Scientist: How does a nanobody hold a surface where greasy side chains sit among acidic ones, mostly on loops? That is the problem posed by this site on a Trm112 family protein from Nitrosopumilus sp.

The target is MKKKMMEILVCPIDKHFPLEIFESNSKKDLVIEGALYCSECSRFYPILEEIPILLPDELRDKKQDLAFLENNKKILPEKIVNNALPWHL

The starting nanobody is QVQLQESGGGLEQAGDSLRLSCAASGLTDSFKSLGWFRQAPGKEREFVAYILGSGGRTYYTNSVKGRFTISRDNAKNTVYLQMNSLKPEDTAVYYCARNKYPLAFLLDEGFAYWGQGTQVTVSS

Modelled complex:
């Protein structure tokens, strides 16, 4: 994901703007892996293989999302890893 | 120039299987995100299945979980939708799409490249 995309991305649940970004793996202006966070509803959204997974809850995959949090728990903030919606560690 | 070509649609009976193919061409990064959508007559286009990047992660709408499988062949730049246990409710035009922008807005036409579609008809 190019960081410039943060200028147009909104939370898919409440349309809140702007989202917060946390980078786990990036190159310059390109985020390969990380998370987006909505401060209004407290949801996180993975960035995987340069793609932000901005999906509503019914299209999310709990097992894959929990594995993502486990793999990134040392880098991502506690509000995402331990407290975010739709699920956390 | 982005080109997506769907194939494999047809007329099937309920309980049958069908495999759709989506060939992607004309892109340097065309294969990072691909999915299947469908539109029944008089309905809005709906998400069916999505496969991420190198193919480890997949997403499905609830009505197809356990029946449909999305997969990819990177050597052929092709994504497949294996449709098992077909139901009359699966009748639709099936579209292959790739994300021009982030995935979350694939339902917005400004965020996706679309193929021309392939008809799937399932009779009872």
């Amino acid at each position: 994901m190019k960081k410039k995309m943060m200028e147009i991305l909104v939370c898919p649940i409440d349309k809140h703007f702007p989202l917060e970004i946390f980078e786990s793996n990036s190159k310059k202006d390109l985020v390969i892996e990380g998370a987006l966070y909505c401060s209004e509803c407290s949801r996180f959204y993975p960035i995987l293989e340069e793609i932000p997974i901005l999906l509503p809850d019914e299209l999310r995959d709990k097992k894959q999302d929990l594995a993502f949090l486990e793999n990134n728990k040392k880098i991502l903030p506690e509000k995402i890893v331990n407290n975010a919606l739709p699920w956390h560690l | 120039q982005v080109q997506l070509q769907e194939s494999g649609g047809g007329l099937e009976q309920a309980g049958d299987s069908l495999r759709l193919s989506c060939a992607a061409s004309g892109l340097t990064d065309s294969f990072k995100s691909l999915g299947w959508f469908r539109q029944a007559p008089g309905k809005e286009r709906e998400f069916v299945a999505y496969i991420l990047g190198s193919g480890g992660r997949t997403y499905y709408t609830n009505s197809v979980k356990g029946r449909f499988t999305i997969s990819r062949d990177n050597a052929k730049n092709t994504v497949y939708l294996q449709m098992n246990s077909l139901k009359p409710e699966d009748t639709a035009v099936y579209y292959c799409a790739r994300n021009k922008y982030p995935l979350a807005f694939l339902l917005d036409e400004g965020f996706a490249y679309w193929g021309q579609g392939t008809q799937v008809t399932v009779s009872s």

Colleague: Burying hydrocarbon pays, but burying an unpartnered charge costs. Every structure and outcome here is computed rather than measured, judged at the modelled interface. Numbering is sequential along each chain, not an antibody scheme. Each variant is compared with the template, the best design so far.

Scientist: If we make Y59→M in CDR2, do we lose affinity?

Colleague: Yes, predicted affinity falls. The tyrosine rests on target I53 and L55, whereas the methionine variant has no reliable placement. A flexible chain may be a poor substitute for a flat ring.

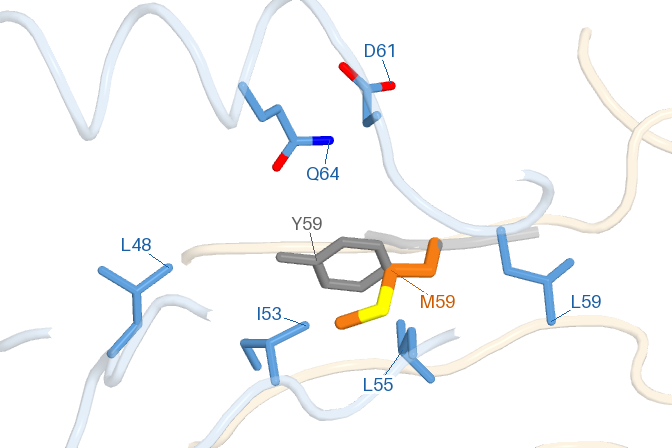
Y59→M near target I53 and L55, with the old side chain gray, the new one orange and target residues blue. In every panel, a dashed line is a polar contact in that particular model; the description keeps to bonds found in a majority of the models.

Scientist: What's the binding outcome of Y59→L?

Colleague: A large predicted reduction, again without a dependable pose. Leucine is hydrophobic too, so that patch probably needs something more, perhaps the ring's shape.

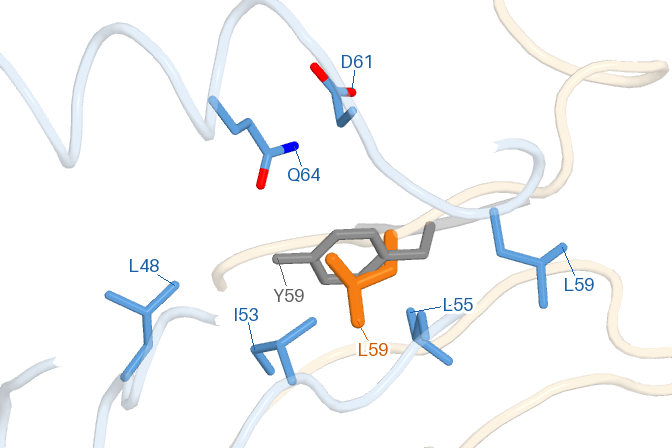
Y59→L near target I53 and L55.

Scientist: Should I expect S33→P, G53→R, R57→E and F105→L together to boost binding?

Colleague: No, expect a steep decline. These positions originally lie against target I51, E49, L48 and L9, respectively. The variant cannot be placed with confidence, and no single substitution can be blamed.

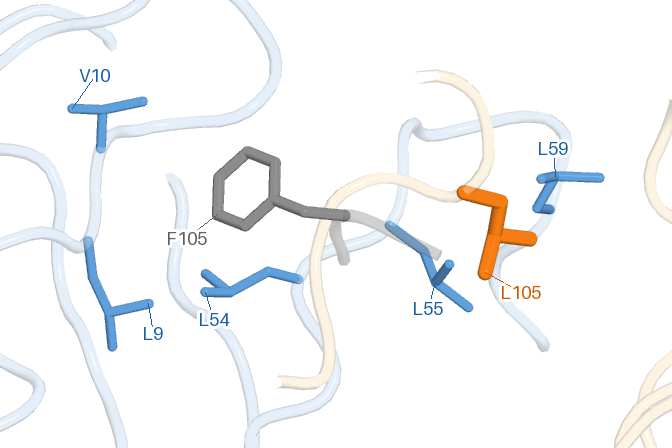
F105→L overlaid on the template's pose, near target L9 and L54.

Scientist: What happens to binding in the L103→F variant, in CDR3?

Colleague: It likely goes up. Leucine reaches target L55, while phenylalanine spans I53, L54 and L55, plausibly covering more greasy surface. The nanobody shifts, with its Y50 meeting target I51 and its K65 hydrogen-bonding to the target's E58 backbone, though its T58 lets go of target Q64. This becomes the template.

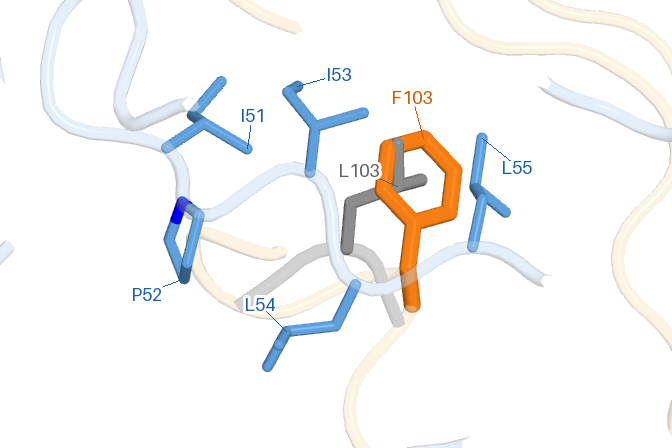
L103→F beside target I53, L54 and L55.

Scientist: If we make S54→G in CDR2, do we lose affinity?

Colleague: Yes, predicted affinity drops sharply, and no convincing pose remains. The serine only grazes target E49, so its contacts hardly explain this.

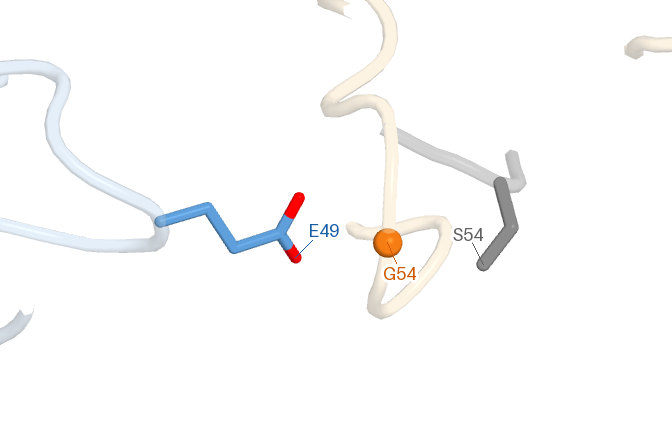
S54→G near target E49.

Scientist: What's the binding outcome of S54→A?

Colleague: Another large predicted reduction, with no settled pose. Glycine's flexibility therefore seems an insufficient explanation. Both substitutions remove a hydroxyl, which may matter beside the target's acidic E49.

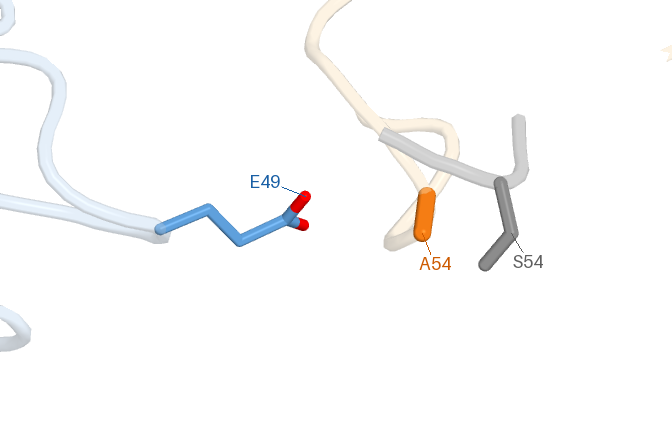
S54→A near target E49.

Scientist: Should I expect A104→M in CDR3 to boost binding?

Colleague: No, expect a decline. Alanine brushes target L9 and L54, while methionine reaches target M5. The pose moves, and binder Y50 loses target I51, so the new contact may not repay the rearrangement.

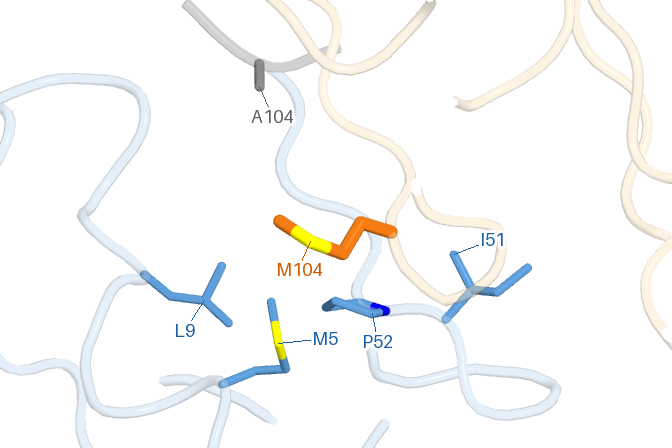
A104→M near target M5 and L9, with the template overlaid on the new pose.

Scientist: What happens to binding in the F105→S variant?

Colleague: It likely goes down. The phenylalanine has no stable target contact in this template, and serine just skims target L54. The pose shifts, so the ring may matter indirectly, by shaping CDR3.

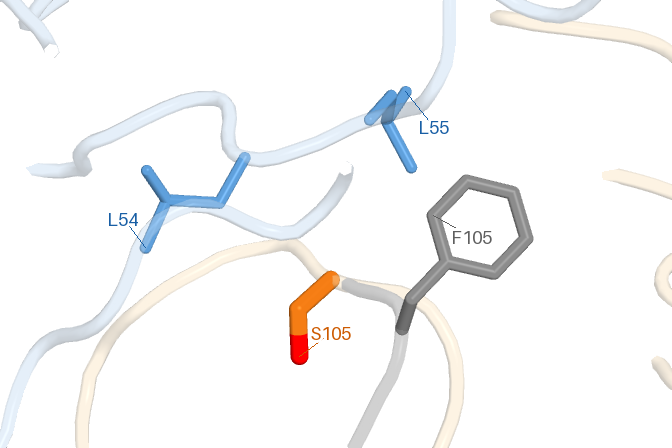
F105→S near target L54 and L55, with the template overlaid on the new pose.

Scientist: If we make L52→Y in CDR2, do we lose affinity?

Colleague: Yes, a great deal in the prediction. Leucine nestles against target E49 and I51, and the tyrosine variant finds no trustworthy pose. The ring may be too bulky there.

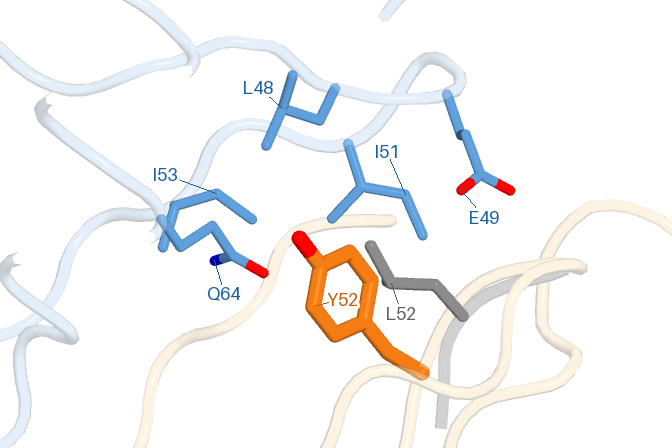
L52→Y near target E49 and I51.

Scientist: What's the binding outcome of S33→W in CDR1?

Colleague: A predicted reduction. Tryptophan presses on target I51, which serine hardly reaches, but the nanobody moves. Binder Y50 loses that same isoleucine, and binder G53 loses its backbone hydrogen bond to target E49. The added bulk seems to displace useful contacts.

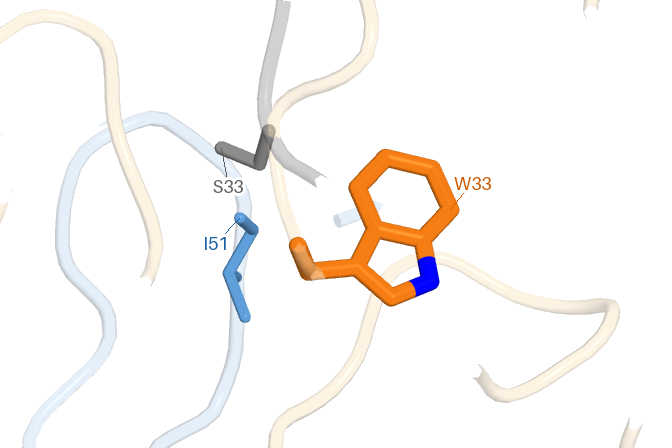
S33→W beside target I51.

Scientist: Should I expect Y50→N, S54→H, P102→E and F103→Y together to boost binding?

Colleague: No, expect a decline. Binder positions 50 and 102 both leave target I51, and Y103 only skirts target E50, I51 and P52. H54 makes a backbone hydrogen bond to target E49, but lost hydrophobic packing probably outweighs it. The individual effects are inseparable.

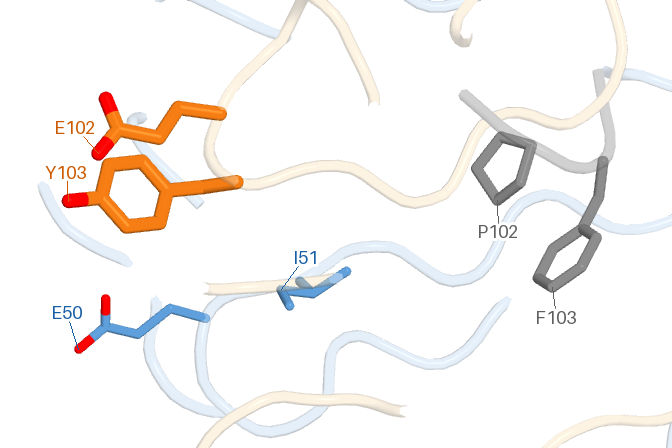
F103→Y and P102→E near target E50 and I51, with the template overlaid on the new pose.

Scientist: What happens to binding in the R57→Y variant, in CDR2?

Colleague: It likely goes up. Arginine lies against target L48 and Q64, and tyrosine against L48 and E49. A broad ring may suit the leucine better than a charged chain does. As the pose adjusts, binder T58 regains its backbone hydrogen bond to target Q64, although binder Y50 leaves target I51. The template now carries F103 and Y57.

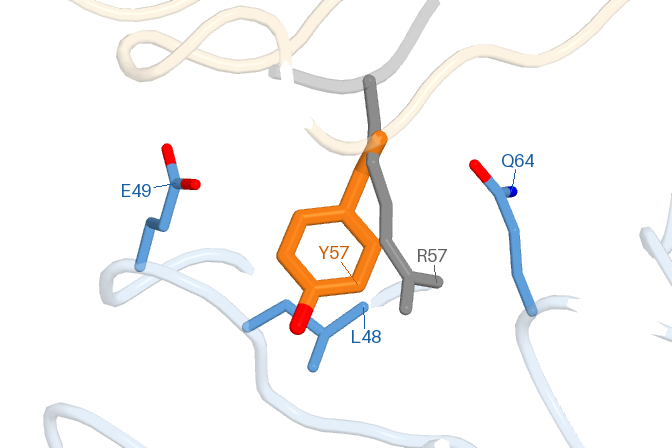
R57→Y among target L48, E49 and Q64.

Scientist: If we make N99→R in CDR3, do we lose affinity?

Colleague: Yes, modelled affinity falls. Asparagine makes no lasting contact, arginine merely grazes target I51, and binder F103 gains target M5. These contacts don't explain the loss.

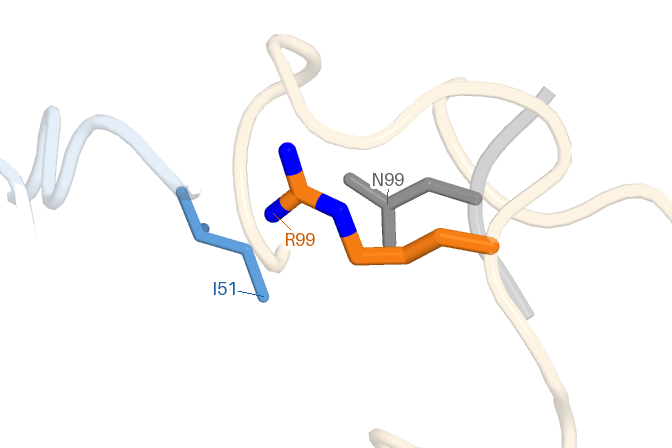
N99→R near target I51.

Scientist: What's the binding outcome of N99→R combined with A104→L, F105→L and G110→A?

Colleague: A predicted improvement, and all four enter the template. In the preceding template, F105 makes backbone-to-backbone hydrogen bonds with target P52 and L54. Now L104, whose alanine predecessor simply rested on P52, takes over those bonds and covers target I53 and L55. L105 only brushes target L54, R99 settles on target I51, and A110 has no steady contact. Binder P102 and F103 gain target M5, and F103 also reaches target L9.

CDR3 appears to slip by one residue. No single substitution earns the credit, but since arginine alone is unfavorable, its neighbors evidently matter.

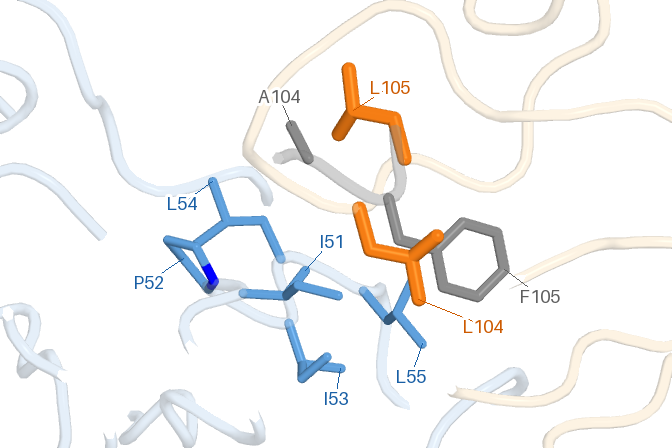
A104→L and F105→L along target P52 to L55, with the earlier template overlaid on the new pose.

Scientist: Should I expect S54→R to boost binding?

Colleague: No, expect a decline. In this template, serine hydrogen-bonds to target E49 through both backbone and side chain. Arginine keeps the backbone bond but otherwise just leans on E49. A well-placed hydroxyl seems worth more than an opposite charge nearby.

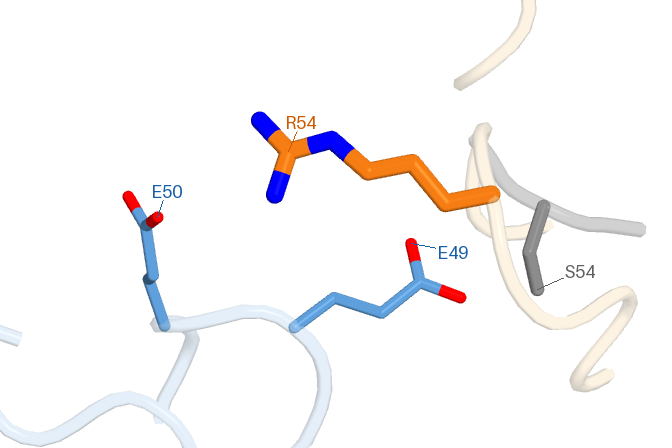
S54→R near target E49 and E50.

Scientist: What happens to binding in the variant with S54→Y, G56→Y, Y59→F and P102→I?

Colleague: It likely goes far down. F59 still covers target I53 and L55, I102 still meets target M5, and position 56 still skims target Q64. But Y54 lacks serine's side-chain bond to target E49, binder F103 loses target M5 and L54, and binder L104 loses its backbone bond to target L54. Both loops seem disturbed, with no one substitution identifiable as the cause.

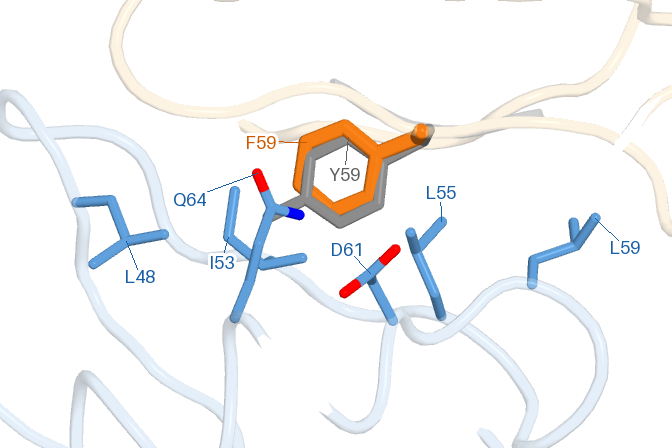
Y59→F near target I53 and L55.

Scientist: If we make S33→N, do we lose affinity?

Colleague: Yes, predicted affinity falls. Both residues scarcely touch target I51, so the contacts offer no explanation. Considering tryptophan too, small size may be preferred.

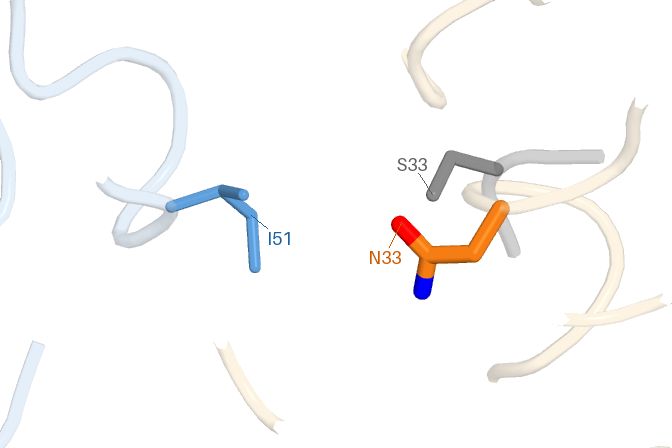
S33→N near target I51.

Scientist: What's the binding outcome of Y57→H?

Colleague: A predicted reduction. Both rings sit on target L48, but histidine is smaller and more polar, and probably covers it less well.

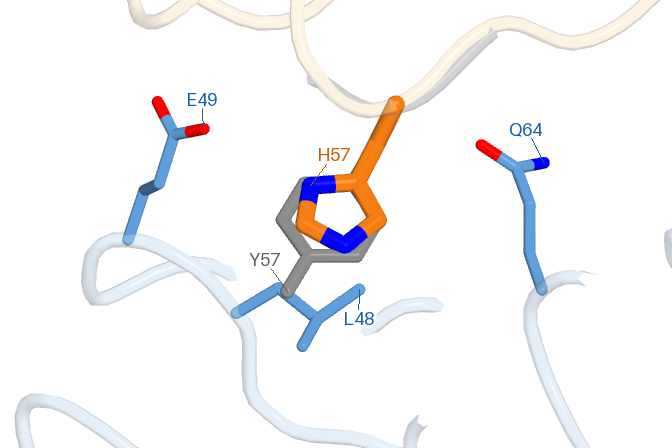
Y57→H near target L48.

Scientist: Should I expect L104→Y to boost binding?

Colleague: No, expect a steep decline. Tyrosine hydrogen-bonds to the backbone of target I8 and V10 and lies against L9, V10 and L54. It gives up leucine's backbone pairing with target P52 and L54 and its packing on I53 and L55. Binder R99 also loses target I51, and binder L106 loses target L59. The ring seems to pull CDR3 out of position.

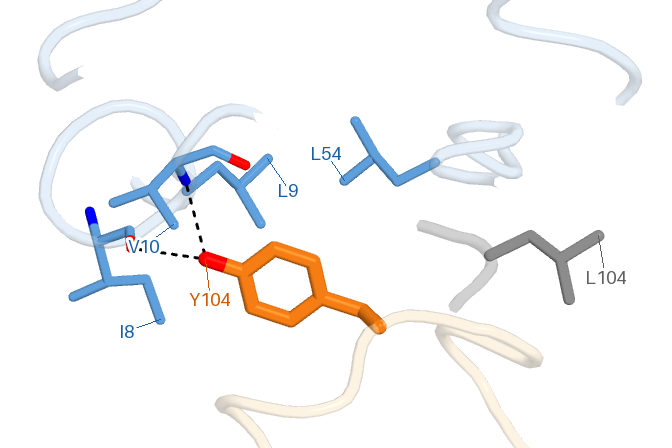
L104→Y near target I8, L9, V10 and L54, with the template overlaid on the new pose.

Scientist: Which design comes out best overall?

Colleague: The one carrying R57→Y, N99→R, L103→F, A104→L, F105→L and G110→A. It has a confidently modelled interface and is predicted to bind far better than the start.

Its sequence is QVQLQESGGGLEQAGDSLRLSCAASGLTDSFKSLGWFRQAPGKEREFVAYILGSGGYTYYTNSVKGRFTISRDNAKNTVYLQMNSLKPEDTAVYYCARRKYPFLLLLDEAFAYWGQGTQVTVSS

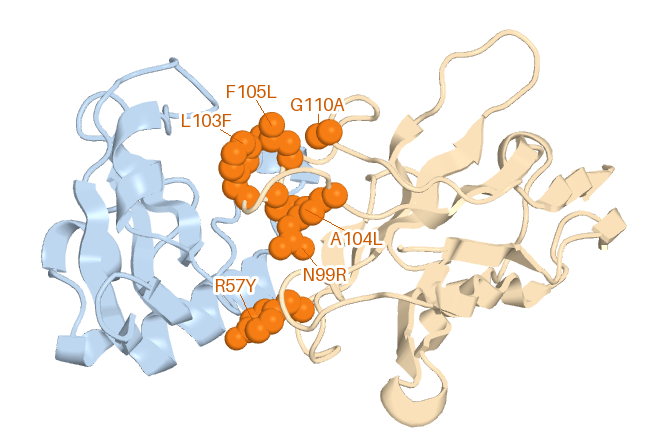
The final complex, with the target pale blue, the binder pale orange and side chains that differ from the start as orange spheres.

Scientist: So what does this target want from a binder?

Colleague: The predictions favor hydrophobic coverage anchored by backbone hydrogen bonds. In CDR3, that means phenylalanine at 103 against target M5, L9, P52 and L54, and leucine at 104 pairing with the target's P52 and L54 backbone. Binder P102 adds packing on target M5, and binder L106 and framework F47 cover target L59. R99 is favored only alongside the other CDR3 substitutions.

In CDR2, they favor tyrosines at 57 and 59, over target L48 and the I53–L55 patch, with leucine at 52 and serine at 54 facing target E49. They disfavor enlarging binder positions 33 or 52, replacing S54, putting an aliphatic chain at 59, or gaining contacts at the cost of the backbone pairing at 104.